# Changing an antibody Fv against UPF0122 protein E7680_05965

The target is UPF0122 protein E7680_05965, from Eubacteriales: MFEKDLKIGYLLDFYGEVLSERKRTVLDYYYNDDLSLAEIAAELGISRQAVRELISKAGEELRFLEEKLGLAERFRKTQECAGRLLELLDRNAPEGEVHQAAKELADAVR

The starting binder, numbered sequentially along each chain: VH: EVQLVQSGAEVKKPGSSVKVSCKASGYLFTYFYIHWVRQAPGQGLEWIGYIFPLVGLTKYAQKFQGRVTLTSDKSTSTAYMELSSLRSEDTAVYYCARSGPTQPEYRVWGQGTTVTVSS VL: DIQMTQSPSSLSASVGDRVTITCRASEHISNILSWYQQKPGKVPKLLIYNANRLKEGVPSRFSGSGSGTDFTLTISSLQPEDVATYYCQHFYSYPSTFGQGTRLEIK

The predicted pose of the binder on its target:
Amino acid sequence: MFEKDLKIGYLLDFYGEVLSERKRTVLDYYYNDDLSLAEIAAELGISRQAVRELISKAGEELRFLEEKLGLAERFRKTQECAGRLLELLDRNAPEGEVHQAAKELADAVR
Amino acid sequence: EVQLVQSGAEVKKPGSSVKVSCKASGYLFTYFYIHWVRQAPGQGLEWIGYIFPLVGLTKYAQKFQGRVTLTSDKSTSTAYMELSSLRSEDTAVYYCARSGPTQPEYRVWGQGTTVTVSS
Amino acid sequence: DIQMTQSPSSLSASVGDRVTITCRASEHISNILSWYQQKPGKVPKLLIYNANRLKEGVPSRFSGSGSGTDFTLTISSLQPEDVATYYCQHFYSYPSTFGQGTRLEIK
Repeated sequence: MFEKDLKIGYLLDFYGEVLSERKRTVLDYYYNDDLSLAEIAAELGISRQAVRELISKAGEELRFLEEKLGLAERFRKTQECAGRLLELLDRNAPEGEVHQAAKELADAVR
Repeated sequence: EVQLVQSGAEVKKPGSSVKVSCKASGYLFTYFYIHWVRQAPGQGLEWIGYIFPLVGLTKYAQKFQGRVTLTSDKSTSTAYMELSSLRSEDTAVYYCARSGPTQPEYRVWGQGTTVTVSS
Repeated sequence: DIQMTQSPSSLSASVGDRVTITCRASEHISNILSWYQQKPGKVPKLLIYNANRLKEGVPSRFSGSGSGTDFTLTISSLQPEDVATYYCQHFYSYPSTFGQGTRLEIK
């Protein structure tokens, strides 16, 4: 069964503009508009199998970009570290925990 | 399927509170922003605020500061908007909408929740 | 806060007409602006992002232009299904305000 990898929808936000228009369109239809393979095939005027191959190739391209550039994971980690720091500050956590969280945030942005 | 499903219509009296839910599915809930927007009858769209569920970070329009609270539950992939001290002018359709971590446009919208404030 | 002013507030046009709707920001917002279409009784839908980028699946008769403070949504040949209210929205800073809307009707 062809399975939707939800990380591709996240990567599309970061790298979608680097993709060819056709690859970006098919992923937007699939991951944002939630069209079925049949619906996408009808919209593009190609076979369902061609749609599966296009989604697969576009997804691989996004994974490759992330493997080499790591921008999405770096962004995610930075946001997570910042959120943890804010949580500790909001509950007046011990200064040592706050300092460690701040250091982790500083490390994430390097 | 990627969708935002909101709770049903509410009829409230002035001075009470309302809590609208927005259940997300088909995407990584904590990695995207959820915005709240309302539309009074015959009027335009008005931004209320956002929540970033990964960290619980919120931002509110000044007009709603002090009356609105945005929350989320990561375990159920659900965002909530609570509006207190309701007035008749709060009668509107309330929408949730998703924006990406770097792409700010709203590509996914909830179906809307009608809140009517009347005695 | 950045104010978004749309004009006109409403208009009527005939099928096949070229329709132009403008949106002016009170401050520079680069190209960080979207256009939405809301048909009667429906939720808003994205048409244009980054001022001039057509959302995937939107008919090519729609186009956007502008940057800085002055933006335009154009429908090159109006169709009956284009009856809607159109909104611009900026994302340059928070709050991300909407224009007041432009109601488009067929005459």

All structures and binding outcomes here are computed predictions, not measurements.

## Round 1: VH T102V

Could VH T102V, in CDR-H3, cost the binder some of its grip?

Result: No, the predicted grip tightens.

Threonine hydrogen-bonds to target D13 and rests against target F14. Valine gives up the hydroxyl's bonds, keeps the backbone bond to D13 and packs against both residues. This spot seems to suit a nonpolar group of similar size. The variant becomes the reference, the best design so far, on which the next change is made.

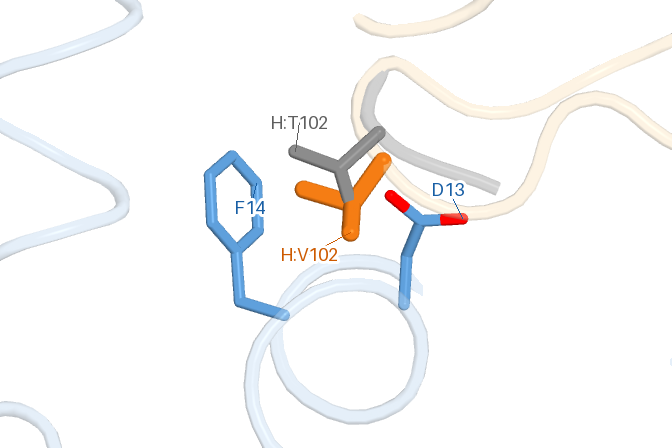
VH T102V beside target D13 and F14, with the old side chain gray, the new one orange and target residues blue. Throughout, dashed lines are the polar contacts of just the one model drawn; a bond that most other predictions lack is treated as absent in the text.

## Round 2: VL R53H

What consequence does VL R53H, in CDR-L2, have for binding?

Result: Essentially none is predicted, so the reference stands.

Arginine forms a salt bridge with target E17 but lies near the positive target R24. Histidine only grazes E17. Losing an attraction and a repulsion together may even out.

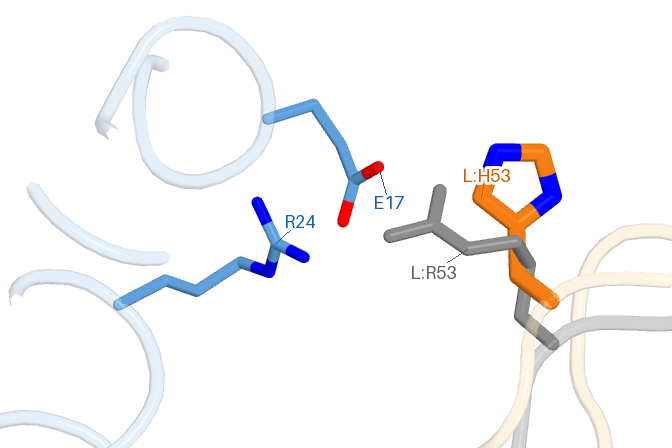
VL R53H with target E17 and R24.

## Round 3: VH Y31I

How does VH Y31I, in CDR-H1, stack up against the reference?

Result: Ahead on predicted binding, and the change is kept.

Tyrosine lies against target Y10 and R76, while isoleucine touches only Y10, so a smaller hydrophobic group appears sufficient. Shifts elsewhere may contribute: VH F52 reaches target F75 and VH Q3 bonds to the backbone of target Y31, although VH V2 leaves target D34.

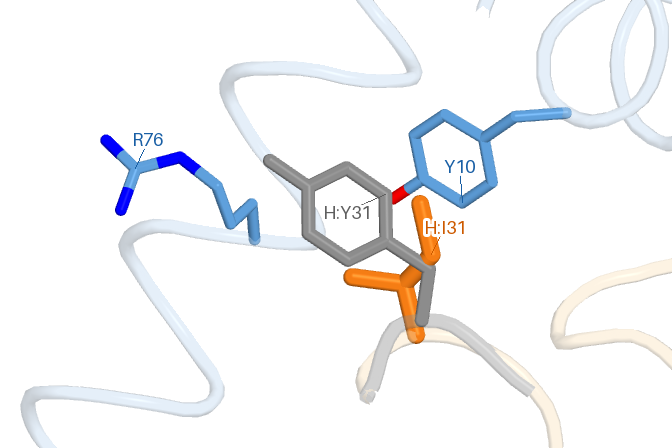
VH Y31I with target Y10 and R76.

## Round 4: VH L54H

Could VH L54H, in CDR-H2, weaken the binder's hold?

Result: Yes, the modelled hold loosens, so leucine stays.

Leucine leans on target E80, and histidine touches both Q79 and E80. The added contact does not explain the loss, though partly burying a more polar side chain may carry a cost.

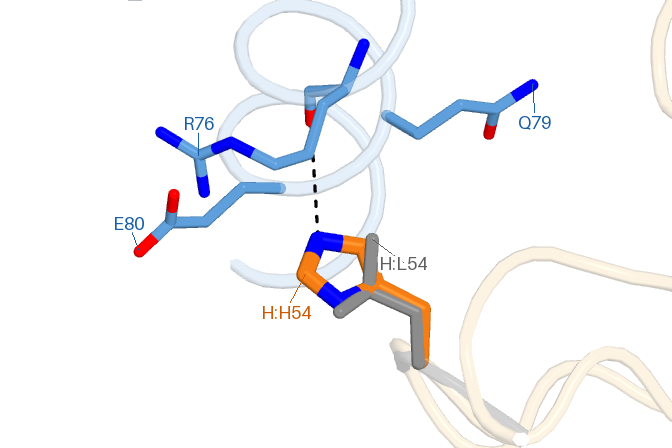
VH L54H with target R76, Q79 and E80.

## Round 5: VL E56D

What does VL E56D, in CDR-L2, do to binding?

Result: Predicted binding weakens, and glutamate is retained.

Glutamate forms a salt bridge with target R24 and packs against T25 and D28. Aspartate gains a hydrogen bond to target T25 but loses the bridge, probably because it is shorter, and remains near the negative D28. VH Q3 also loses its bond to target Y31.

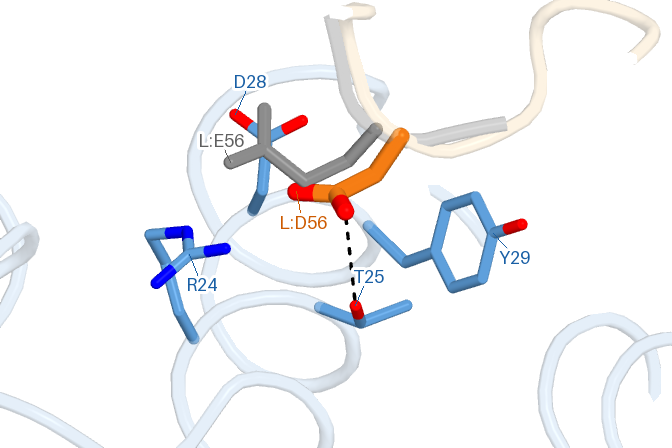
VL E56D with target R24, T25, D28 and Y29.

## Round 6: VL S30G

How does VL S30G, in CDR-L1, compare with the reference?

Result: It falls behind on computed binding and is dropped.

Neither residue makes lasting contact with the target, so the contacts offer no explanation. Glycine might make the loop more flexible.

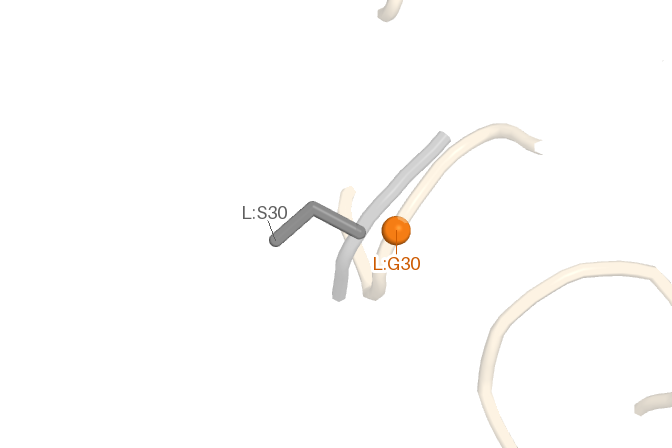
VL S30G, with no target residue near enough to draw.

## Round 7: VH P101Y

Could VH P101Y, in CDR-H3, cost the binder some grip?

Result: Yes, the predicted grip loosens greatly, so proline stays.

Proline nestles among target Y10, D13, F14 and F75. The tyrosine variant cannot be placed reliably on the target. Plausibly, this largely aromatic pocket lacks room for a bigger ring, or the loop needs proline's rigidity.

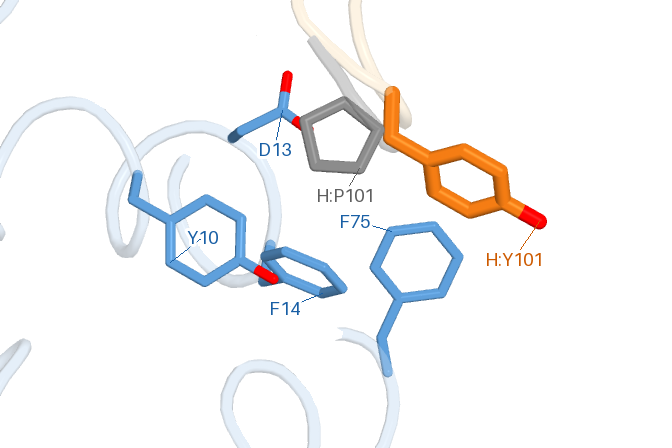
VH P101Y with target Y10, D13, F14 and F75.

## Round 8: VL R53Y

What consequence does VL R53Y have for binding?

Result: Binding is predicted to be much weaker, and the change is discarded.

Tyrosine cannot reproduce arginine's salt bridge with target E17, and no dependable binding arrangement emerges. Yet histidine gives up that bridge without harm, so its loss alone is no explanation.

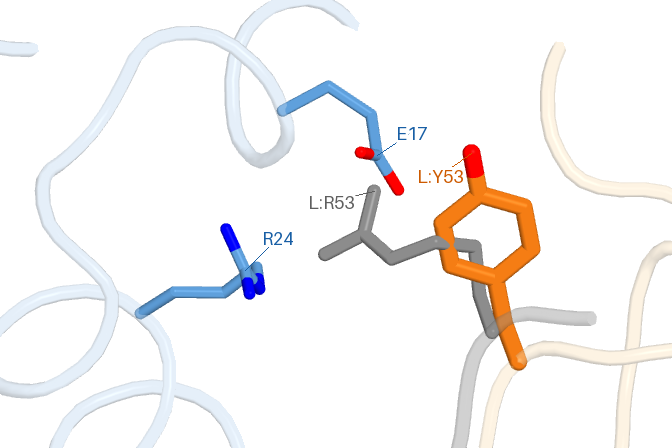
VL R53Y with target E17 and R24.

## Round 9: VH F52Y

Where does VH F52Y, in CDR-H2, stand against the reference?

Result: Far behind on predicted binding, so phenylalanine remains.

Phenylalanine packs against target F75 and Q79, whereas tyrosine keeps only Q79. The added hydroxyl may fit poorly here and displace the ring from its aromatic partner.

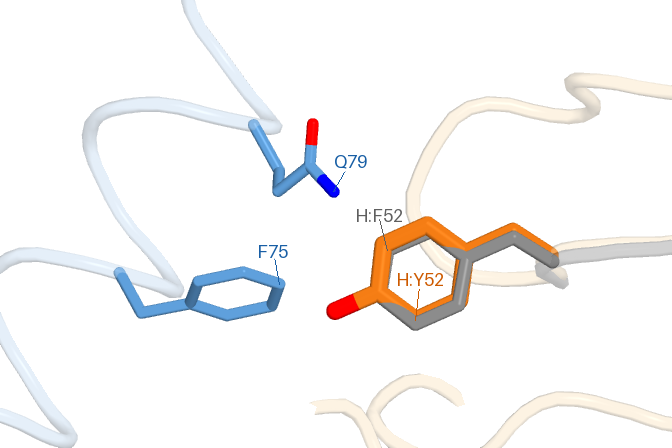
VH F52Y with target F75 and Q79.

## Round 10: VH Q103R

Could VH Q103R, in CDR-H3, loosen the binder's grip?

Result: No, the computed grip tightens, and this becomes the reference.

Arginine preserves glutamine's backbone hydrogen bond and packing with target D13, and adds a salt bridge to target D28. A long, positive side chain seems well matched to this acidic patch.

Other contacts rearrange. VL K55 gives up its own bridge to D28, and VL E56 settles against target Y29 and the like-charged D33. VH P101 loses its packing with target D13, and VH Q3 its bond to target Y31.

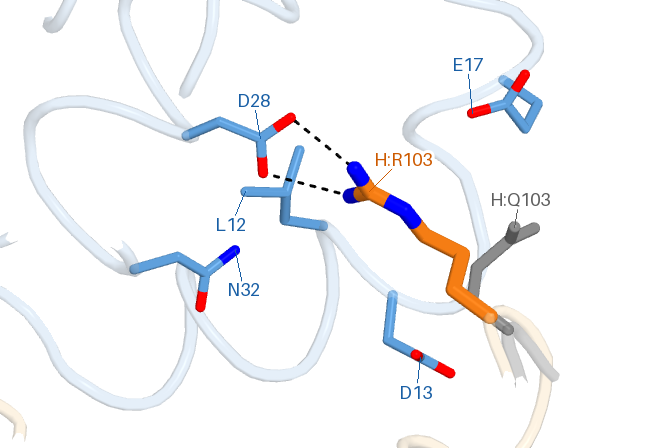
VH Q103R with target L12, D13, E17, D28 and N32.

## Round 11: VH R98N

How does VH R98N, in CDR-H3, affect binding?

Result: Modelled binding becomes much weaker, so arginine stays.

Arginine hydrogen-bonds to target N32. Asparagine can also form hydrogen bonds but may be too short to reach. That remains a guess, because the variant's position on the target is uncertain.

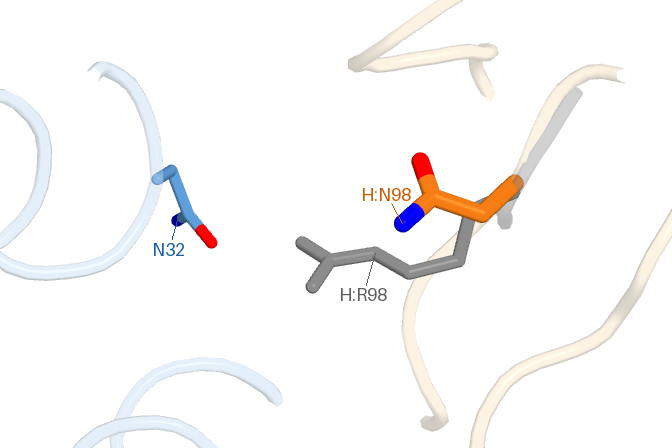
VH R98N laid onto the earlier design's pose, with target N32.

## Round 12: VL R53Y

How does VL R53Y stack up against a reference that now carries VH R103?

Result: Roughly level on predicted binding, and it is not adopted.

The bridge to target E17 disappears and tyrosine merely brushes target R24, but VL N50 gains a hydrogen bond to E17. That bond, or support from VH R103, may explain the contrast with round 8. A change's effect can depend on the rest of the design.

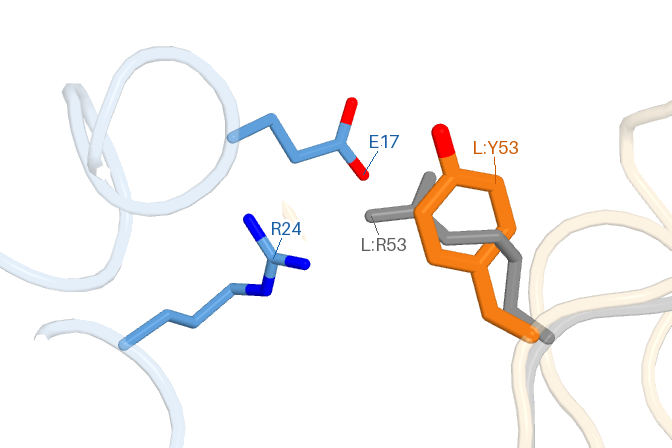
VL R53Y with target E17 and R24.

## Round 13: VL N50D

Could VL N50D, in CDR-L2, cost the binder some of its hold?

Result: Yes, the predicted hold loosens sharply, so asparagine is retained.

Asparagine lightly touches target E17. Aspartate has no stable target contact, perhaps because the two acids repel. Among other shifts, VH R103 loses its bridge to target D28 while VL K55 regains one.

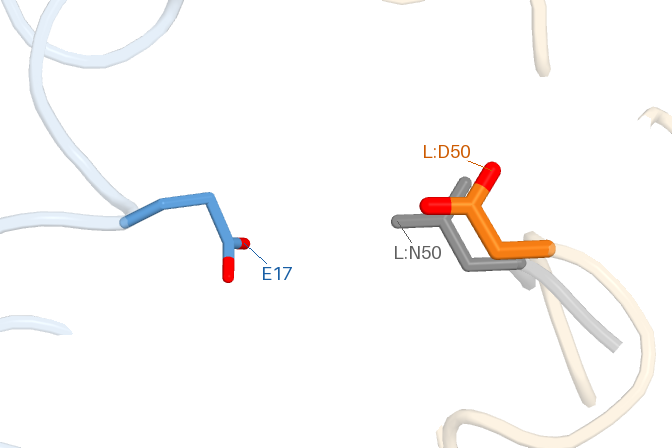
VL N50D with target E17.

## Round 14: VH R107N

What follows for binding from VH R107N, in CDR-H3?

Result: Much weaker binding is expected, and the reference stands.

Arginine forms a salt bridge with target D28, which neutral asparagine cannot, and the variant yields no trustworthy model of the complex. VH R103 apparently cannot satisfy this acidic patch alone.

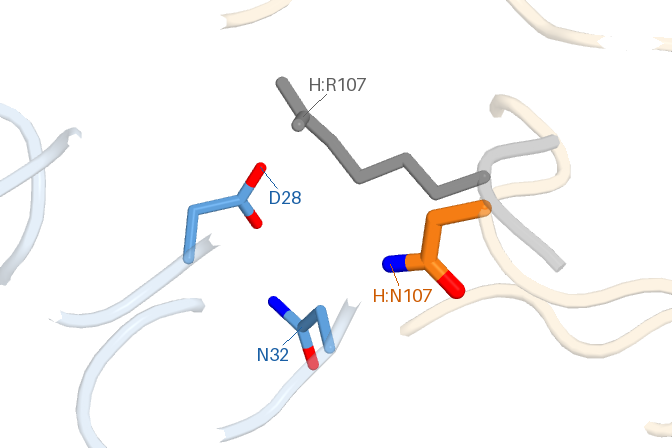
VH R107N with target D28 and N32.

## Round 15: VL R53F

How does VL R53F compare with the reference?

Result: About level on computed binding, so arginine remains.

Phenylalanine only skims target E17 and R24. Again, relief from repulsion by R24 may offset the lost bridge to E17.

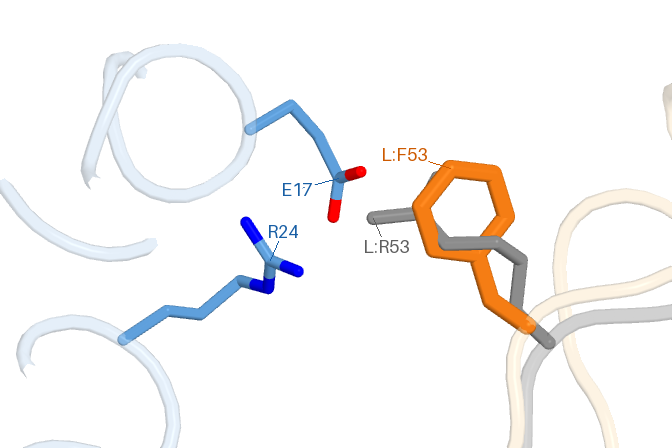
VL R53F with target E17 and R24.

## Round 16: VH L57Y

Could VH L57Y, in CDR-H2, weaken the grip?

Result: No, the predicted grip stays about as before, and the change is not kept.

Leucine just reaches target L86. Tyrosine lies along target A82, G83 and L86 and hydrogen-bonds to the backbone of Q79 and G83. These extra contacts bring no clear gain, possibly because the new bonds only replace bonds to water.

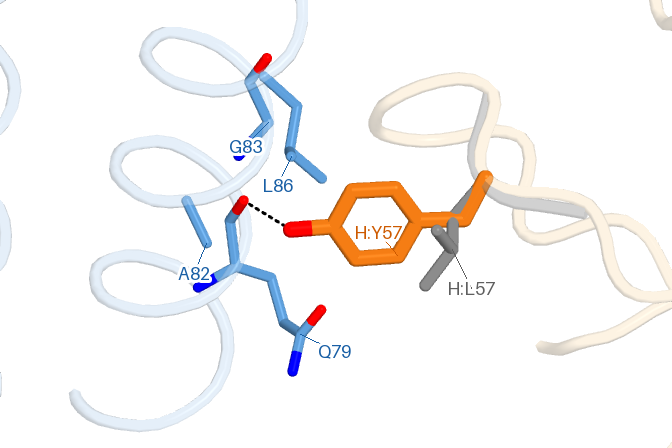
VH L57Y with target Q79, A82, G83 and L86.

## The design with VH Y31I, T102V and Q103R

The best design overall carries these three changes and is predicted to bind far better than the starting binder.

Its sequence: VH: EVQLVQSGAEVKKPGSSVKVSCKASGYLFTIFYIHWVRQAPGQGLEWIGYIFPLVGLTKYAQKFQGRVTLTSDKSTSTAYMELSSLRSEDTAVYYCARSGPVRPEYRVWGQGTTVTVSS VL: DIQMTQSPSSLSASVGDRVTITCRASEHISNILSWYQQKPGKVPKLLIYNANRLKEGVPSRFSGSGSGTDFTLTISSLQPEDVATYYCQHFYSYPSTFGQGTRLEIK

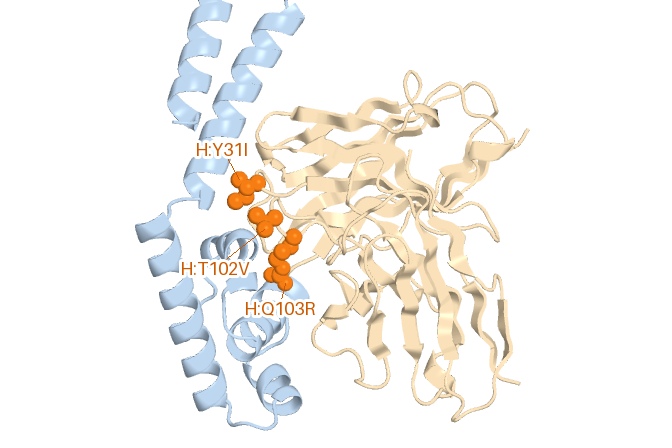
The final complex, with the target pale blue, the binder pale orange and the side chains changed by VH Y31I, T102V and Q103R as orange spheres.

## What this target wants from a binder

The predictions favor compact nonpolar side chains against the target's aromatic residues: VH I31 on Y10, VH V102 on F14, and VH P101 on F14 and F75. In CDR-H2 they prefer phenylalanine at VH 52, against target F75 and Q79, and leucine at VH 54.

They also favor long, positive side chains in CDR-H3, with VH R103 and R107 pairing with target D28 and VH R98 reaching target N32. The backbones of VH 102 and 103 hold target D13.

The changes they disfavor include tyrosine at VH 101, more polar rings at VH 52 or 54, asparagine at VH 98 or 107, aspartate at VL 50 or 56, and glycine at VL 30. VL 53 tolerates substitution in some contexts, and added contacts at VH 57 bring no predicted benefit.